# Designing a minibinder for chaperonin-like RbcX

The target is the chaperonin-like RbcX protein of flowering plants (Mesangiospermae), a Rubisco assembly chaperone. Its site is mostly helical, with aromatic, aliphatic and polar side chains.

Target sequence: MLLECLIFFFENPLACFDLQEIMNYFTYKATNTVLYQLYEMNPPAYTWLYNYLVDNDTKEGIHFLRALTKERQDLAERVMVTRLHLYGRWIKKCDHTKMYEMISNENLELMRERLIETVVWPSDDMNTTGKQD

Starting binder, 86 residues: DPFVDIFVDGPEPDPSKRFSKKQKKMIRRVLTLIFFLLANSKDEKSLKAASKILKKVLRMMMDGPTKKSDKILKEMIDELEKIKNQ

The two are predicted to dock like this:
Amino acid sequence: MLLECLIFFFENPLACFDLQEIMNYFTYKATNTVLYQLYEMNPPAYTWLYNYLVDNDTKEGIHFLRALTKERQDLAERVMVTRLHLYGRWIKKCDHTKMYEMISNENLELMRERLIETVVWPSDDMNTTGKQD
Amino acid sequence: DPFVDIFVDGPEPDPSKRFSKKQKKMIRRVLTLIFFLLANSKDEKSLKAASKILKKVLRMMMDGPTKKSDKILKEMIDELEKIKNQ
Repeated sequence: MLLECLIFFFENPLACFDLQEIMNYFTYKATNTVLYQLYEMNPPAYTWLYNYLVDNDTKEGIHFLRALTKERQDLAERVMVTRLHLYGRWIKKCDHTKMYEMISNENLELMRERLIETVVWPSDDMNTTGKQD
Repeated sequence: DPFVDIFVDGPEPDPSKRFSKKQKKMIRRVLTLIFFLLANSKDEKSLKAASKILKKVLRMMMDGPTKKSDKILKEMIDELEKIKNQ
């Protein structure tokens, strides 16, 4: 019953909207979990993330994660791993291959975007960089 | 229902966002009814109604309780039960 329900759920076009809301909620839960873990293990990181969350809303989903990745890639990676674990615990008996792959691919894209952004490229259009002088 | 517990359980560091035990029980019922309808309904109106309530309850859970939360949760349960019993 649950496996059949979730397969139907993920294959229904109307249910695709619900997947985004669930992913955003798991990002929120994962951020809370990381914050909770930091309280005892790394108080400076706890304080930083707590203050960051005052002005940066986890309800923004991937936009929240993209921004967090730019500021603190280590914390963003913990949130990405944690939301995947929370999803796995939710979907134990279902064919979660499809949803697991969706979350994993989004995490990989966010990490790839950050790597590209941290590499200093001379732009072909801005390209004769005077900064090398 | 263990299927919905992952949504309700877990740490909430902000005390103003913590729901009471009674409210968590209502949220579990809302989520159980939603996932039942999403899995079993073939009617597009029922699916859209369940999806709308899902978005609303997930947003409520991220925002925390208000003075109207108990009323809103009861209204969600009543609406979902009406749809289920059609």

All structures and binding outcomes here are predictions about the interface, with no experiments behind them. Each candidate is compared with the parent sequence, the best design so far. Target residues are labelled as such; all others belong to the binder.

## The N-terminal loop and neighbouring helices

Q: Loop residue Pro2 and helix 2 residue Lys48 make no steady target contact. Is binding lower or higher after Pro2Ser/Lys48Leu?

A: Higher, by prediction, and this candidate becomes the parent sequence. Leu48 packs against target Leu14 and Ser2 grazes target Lys93, while Phe3 loses its packing and backbone hydrogen bond with target Trp90. The leucine pairing may explain the gain, though neither swap is tested alone.

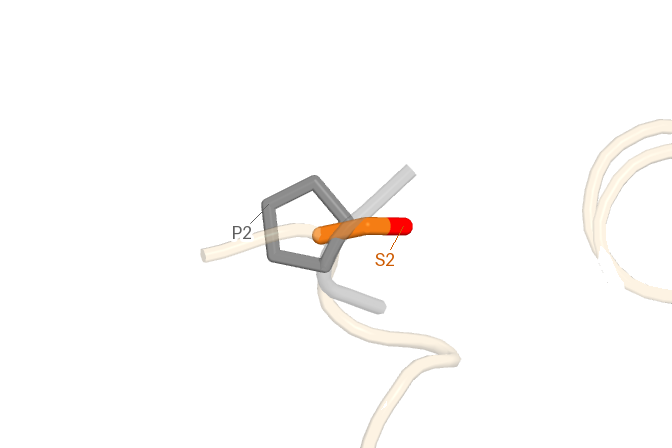
Pro2Ser, with the old side chain gray and the new orange; target residues, blue in other close-ups, are too distant to draw. Throughout, dashed lines are the polar contacts of just the one model drawn; a bond that most other predictions lack is treated as absent in the text.

Q: In the loop, Ile6 lies against target Phe26, Leu86, Arg89 and Trp90, and Val8 brushes target Lys29. Met62 in helix 2 meets target Tyr25, Tyr28 and Lys59. Is binding increased, decreased or unchanged by Ile6Asn/Val8Tyr/Met62Glu?

A: Greatly decreased, in the prediction. No reliable pose emerges. Polar replacements for Ile6 and Met62 probably suit these aromatic surfaces poorly.

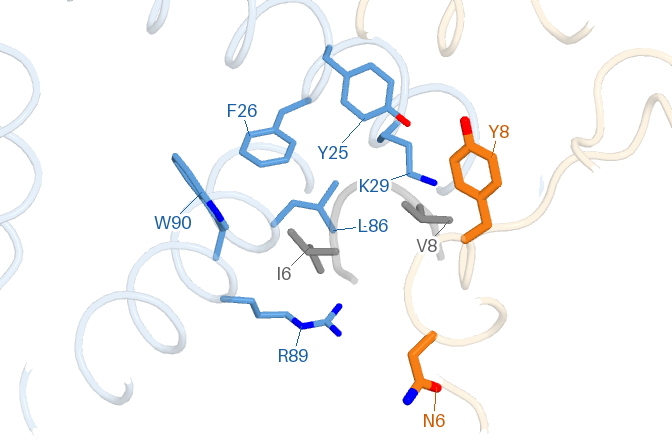
Ile6Asn/Val8Tyr overlaid on the parent's pose, near target Phe26, Lys29, Arg89 and Trp90.

Q: Loop residue Glu12 hydrogen-bonds to target Tyr28 and Asn32, and Phe35 in helix 1 contacts target Ile22 and Trp90. What's Glu12Arg/Phe35Met likely to do to binding?

A: It is predicted to diminish it sharply. The binder cannot be placed confidently. Losing the ring, the glutamate's hydrogen bonds or both could be responsible.

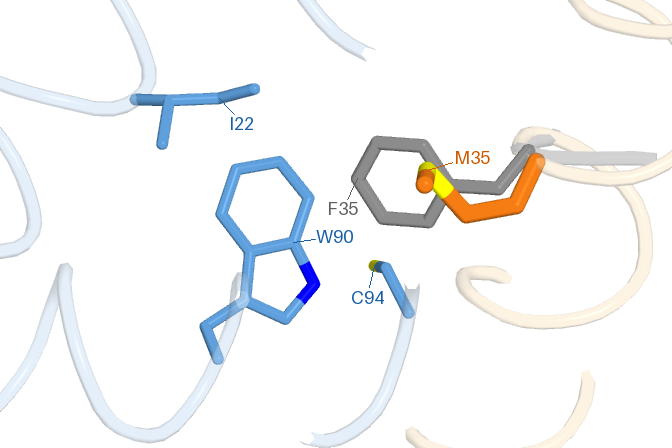
Phe35Met overlaid on the parent's pose, near target Ile22, Trp90 and Cys94.

Q: Loop residue Pro11 rests on target Tyr36, and Met62 on target Tyr25, Tyr28 and Lys59. Is Pro11Gln/Met62Phe favourable or unfavourable?

A: Strongly unfavourable for predicted binding. The pose is uncertain. Proline may brace the loop, and flexible methionine may fit where a rigid ring cannot.

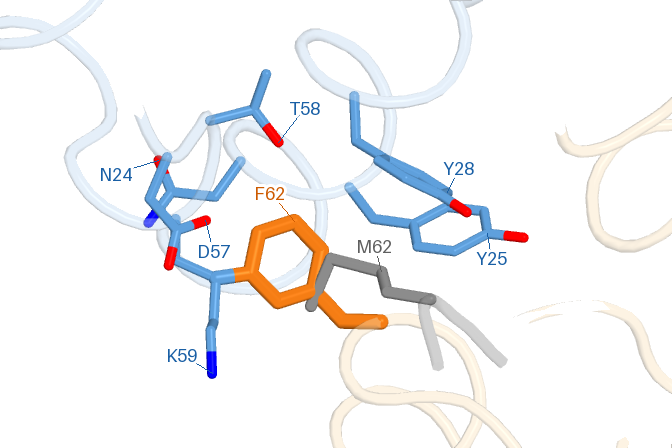
Met62Phe beside target Tyr25, Tyr28 and Lys59.

Q: Loop residue Phe3 leans on target Lys93, and Leu48 on target Leu14. How does Phe3Asp/Leu48Glu rate as a modification?

A: Very harmful to modelled binding. Asp3 only skims target Trp90 and Lys93, while Glu48 still meets target Leu14. Shedding a ring and placing a charge against leucine both plausibly cost hydrophobic contact.

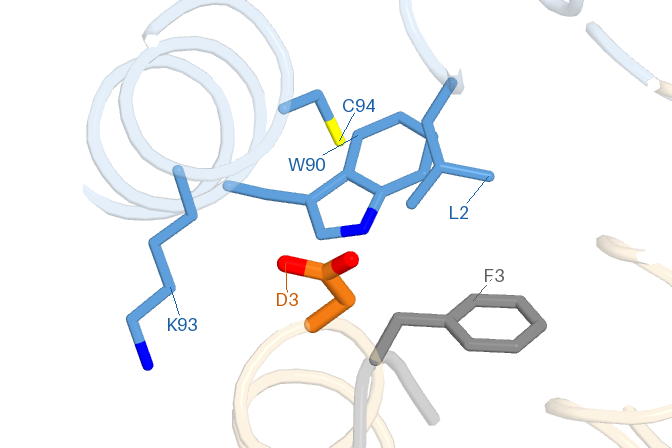
Phe3Asp beside target Trp90, Lys93 and Cys94.

## Around target Tyr25, and the binder's periphery

Q: Pro11 touches target Tyr36, and Met61 in helix 2 touches target Tyr25. Is binding lower or higher after Pro11Arg/Met61Ala?

A: Predicted to be much lower. There is no dependable pose, perhaps because each swap takes a nonpolar partner from a target tyrosine.

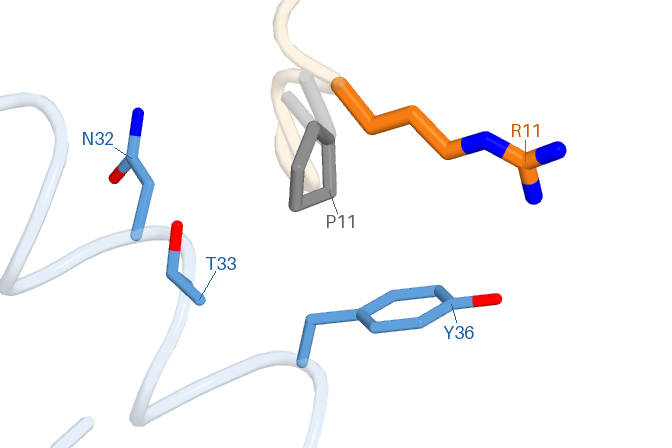
Pro11Arg overlaid on the parent's pose, near target Asn32, Thr33 and Tyr36.

Q: Val8 grazes target Lys29, Leu47 in helix 2 grazes target Asn12 and Leu14, and Met61 rests on target Tyr25. Is binding increased, decreased or unchanged by Val8Glu/Leu47Val/Met61Tyr?

A: Steeply decreased, as computed. No convincing pose remains to show why, although tyrosine at 61 might crowd target Tyr25.

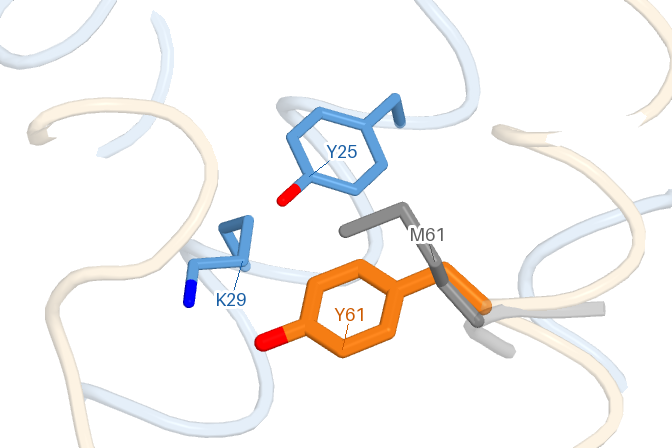
Met61Tyr beside target Tyr25 and Lys29.

Q: Terminal Asp1 brushes target Lys93, Glu12 hydrogen-bonds to target Tyr28 and Asn32, and Leu47 skims target Asn12 and Leu14. What's Asp1Phe/Glu12Arg/Leu47Phe likely to do?

A: Likely nothing to predicted binding, so the parent sequence stays. Phe1 finds no steady partner, Arg12 hydrogen-bonds to target Tyr25, and Phe47 packs against target Phe9, Asn12, Leu14 and Ala15. Phe3 and Phe35 reach target Leu6, and Ile6 trades target Leu86 for a backbone hydrogen bond to target Lys29. Tolerance of Arg12 implicates Phe35Met in the earlier loss, unless the other swaps compensate here.

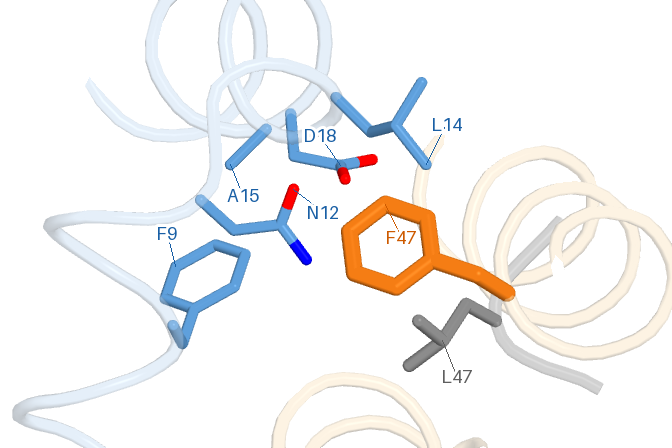
Leu47Phe beside target Phe9, Asn12, Leu14 and Ala15.

Q: Lys25 in helix 1 and Lys71 in helix 3 have no steady target partners. Is Lys25Arg/Lys71Glu favourable or unfavourable?

A: Neither; it looks neutral in the prediction and is not kept. Both new side chains also stay off the target, probably explaining why even a charge reversal matters little.

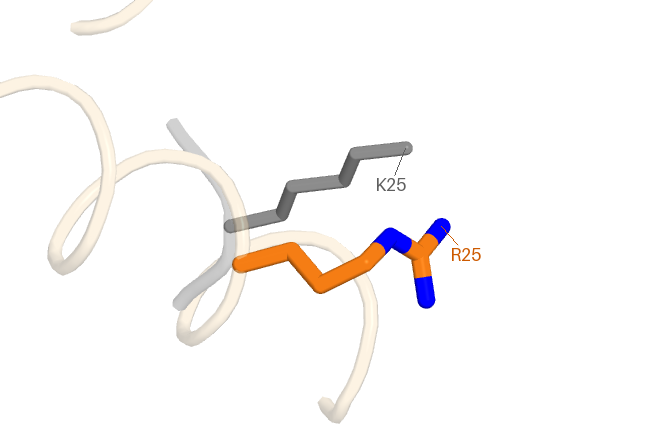
Lys25Arg, with no target residue near enough to draw.

Q: Loop residue Phe7 nestles among target Ile22, Tyr25, Phe26 and Trp90, with a backbone hydrogen bond to that tyrosine. Arg59 in helix 2 forms a salt bridge with target Glu21. How does Phe7Asn/Arg59Phe rate?

A: Severely harmful to expected binding. The binder has no trustworthy placement. Asparagine probably underfills the aromatic pocket, and phenylalanine cannot keep the salt bridge.

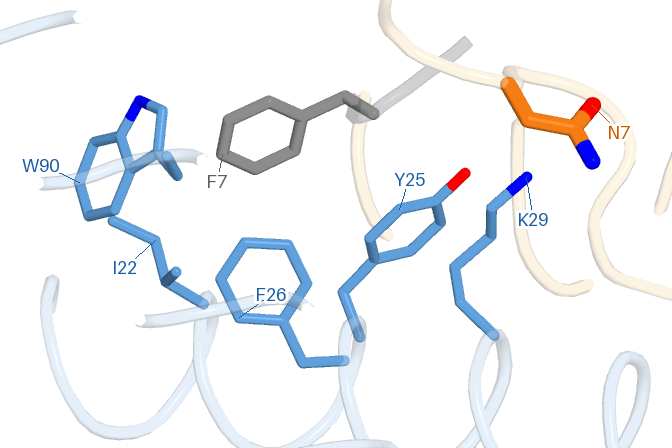
Phe7Asn overlaid on the parent's pose, near target Ile22, Tyr25, Phe26 and Trp90.

## The target's acidic patch and aromatic pocket

Q: Val8 lightly touches target Lys29, and Ser51 in helix 2 hydrogen-bonds to target Asp18. Is binding lower or higher after Val8Leu/Ser51Ala?

A: Lower, as modelled. Leu8 keeps the light contact, Ala51 merely brushes target Asp18, and Ile6 loses target Leu86. The missing hydroxyl is a likely cause.

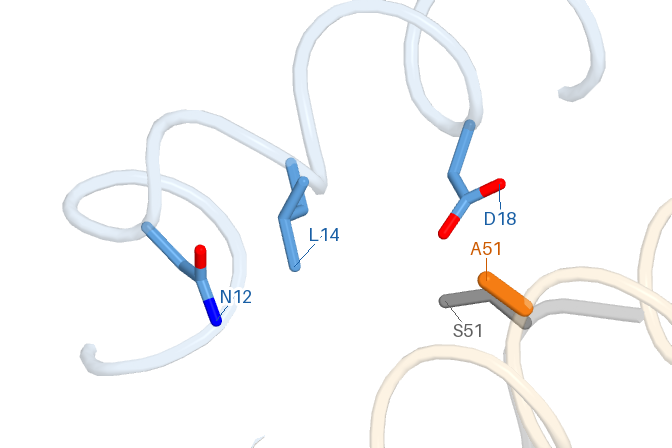
Ser51Ala beside target Asn12, Leu14 and Asp18.

Q: Phe7 sits among target Ile22, Tyr25, Phe26 and Trp90. Leu38 in helix 1 grazes target Phe8 and Asp18, while Lys56 in helix 2 has no steady contact. Is binding increased, decreased or unchanged by Phe7Tyr/Leu38Lys/Lys56Asn?

A: Increased, by prediction, and all three swaps enter the parent sequence. Lys38 forms a salt bridge with target Asp18, Tyr7 keeps the old contacts except target Ile22, and Asn56 stays free. Phe3 regains its backbone hydrogen bond to target Trp90. The charge pair is a plausible contributor, but it is not tested alone.

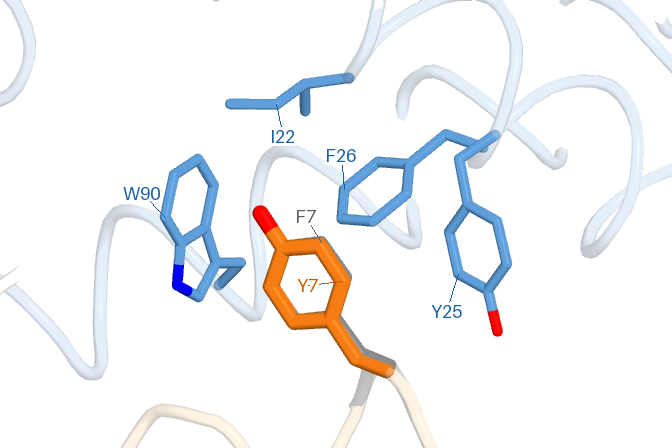
Phe7Tyr beside target Ile22, Tyr25, Phe26 and Trp90.

Q: Ser2 skims target Lys93, Tyr7 engages target Tyr25, Phe26 and Trp90, and Lys55 in helix 2 lies along target Phe17 and Glu21. What's Ser2Asp/Tyr7Glu/Lys55Ile likely to do to binding?

A: It is expected to diminish it greatly. No pose is convincing. As with Asn7, losing the ring is a likely cause, here compounded by a charge among aromatics.

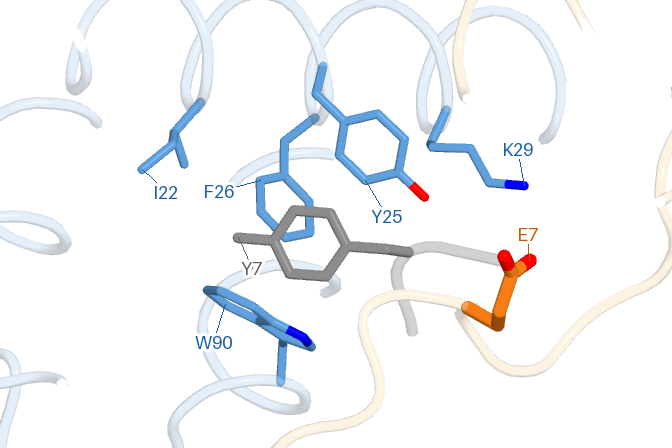
Tyr7Glu beside target Tyr25, Phe26 and Trp90.

Q: Glu12 hydrogen-bonds to target Tyr28 and Asn32, and Lys55 contacts target Phe17 and Glu21. Is Glu12Tyr/Lys55Arg favourable or unfavourable?

A: Strongly unfavourable for computed binding. Arg55 gains a salt bridge to target Glu21, but Tyr12 has no steady partner. The pose shifts, and Phe3 loses its hydrogen bond to target Trp90 and its packing with target Lys93 and Cys94. Position 12 may need to anchor the loop by hydrogen bonding, as both glutamate and arginine can.

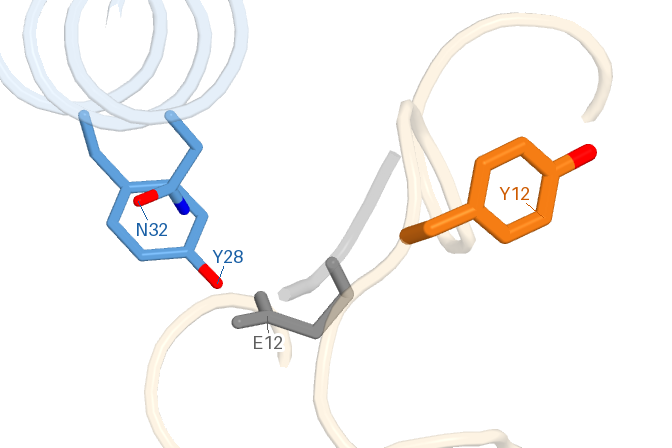
Glu12Tyr beside target Tyr28 and Asn32.

Q: Phe3 contacts target Trp90, Lys93 and Cys94, and Asp63 in helix 2 pairs with target Lys59. How does Phe3Tyr/Asp63Glu rate?

A: Neutral for predicted binding, most likely, and it is not kept. Tyr3 rests on target Lys93, Cys94 and Thr97, leaving target Trp90, and Glu63 preserves the salt bridge. Retaining a ring and an acid seems sufficient.

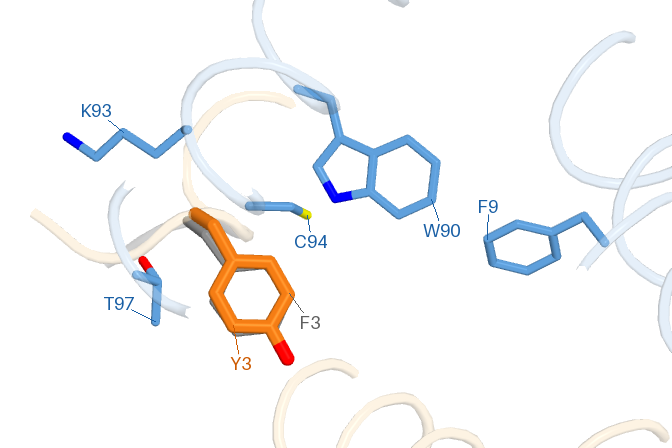
Phe3Tyr beside target Trp90, Lys93, Cys94 and Thr97.

Q: Ala39 in helix 1 meets target Phe9, while Ser51 touches target Phe17 and hydrogen-bonds to target Asp18. Is binding lower or higher after Ala39Leu/Ser51Asn?

A: Lower, in the prediction. Leu39 reaches target Phe9 and Phe10, and Asn51 hydrogen-bonds to the backbone of target Leu14 while only packing against target Asp18. Lys38 and Glu44 gain contacts, but Phe35 loses target Phe9 and Lys55 loses target Phe17. The larger side chains may disturb a close fit.

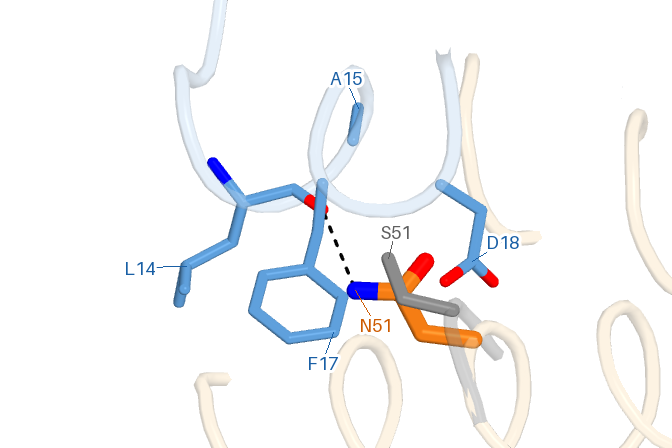
Ser51Asn beside target Leu14, Ala15, Phe17 and Asp18.

## The whole interface

The best design carries Pro2Ser/Phe7Tyr/Leu38Lys/Lys48Leu/Lys56Asn. Its predicted binding is far better than the start's, with a confidently modelled interface.

Final sequence: DSFVDIYVDGPEPDPSKRFSKKQKKMIRRVLTLIFFLKANSKDEKSLLAASKILKNVLRMMMDGPTKKSDKILKEMIDELEKIKNQ

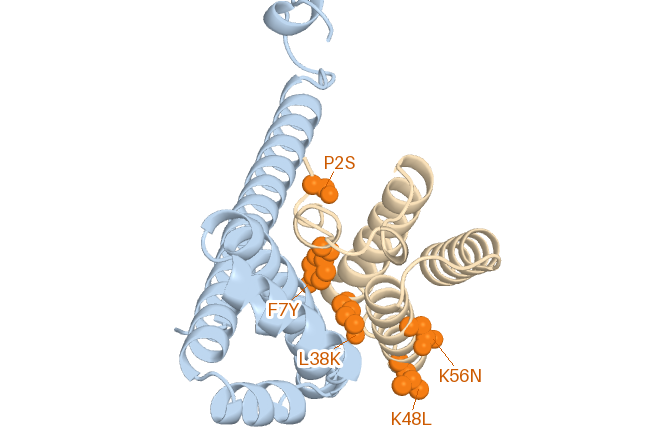
The final complex, with the target pale blue, the binder pale orange and side chains changed from the start as orange spheres.

Because the swaps come in groups, individual preferences are inferences. In the loop, the predictions favour Ile6 and aromatic rings at 3 and 7 around target Trp90, proline at 11 against target Tyr36, and a hydrogen-bonding side chain such as glutamate at 12.

On the helices, they favour Phe35 against target Ile22 and Trp90, leucine at 48 against target Leu14, and methionines at 61 and 62 around target Tyr25. Leu54 and Leu58, never varied, pack against target Ile22. Charged target residues get complementary partners: Lys38 and Ser51 for target Asp18, Arg59 for target Glu21, and an acid at 63 for target Lys59.

The predictions argue against putting charged or small polar residues at the hydrophobic anchors, replacing the methionines with rings, removing the Ser51 hydroxyl, or enlarging 39 and 51 together.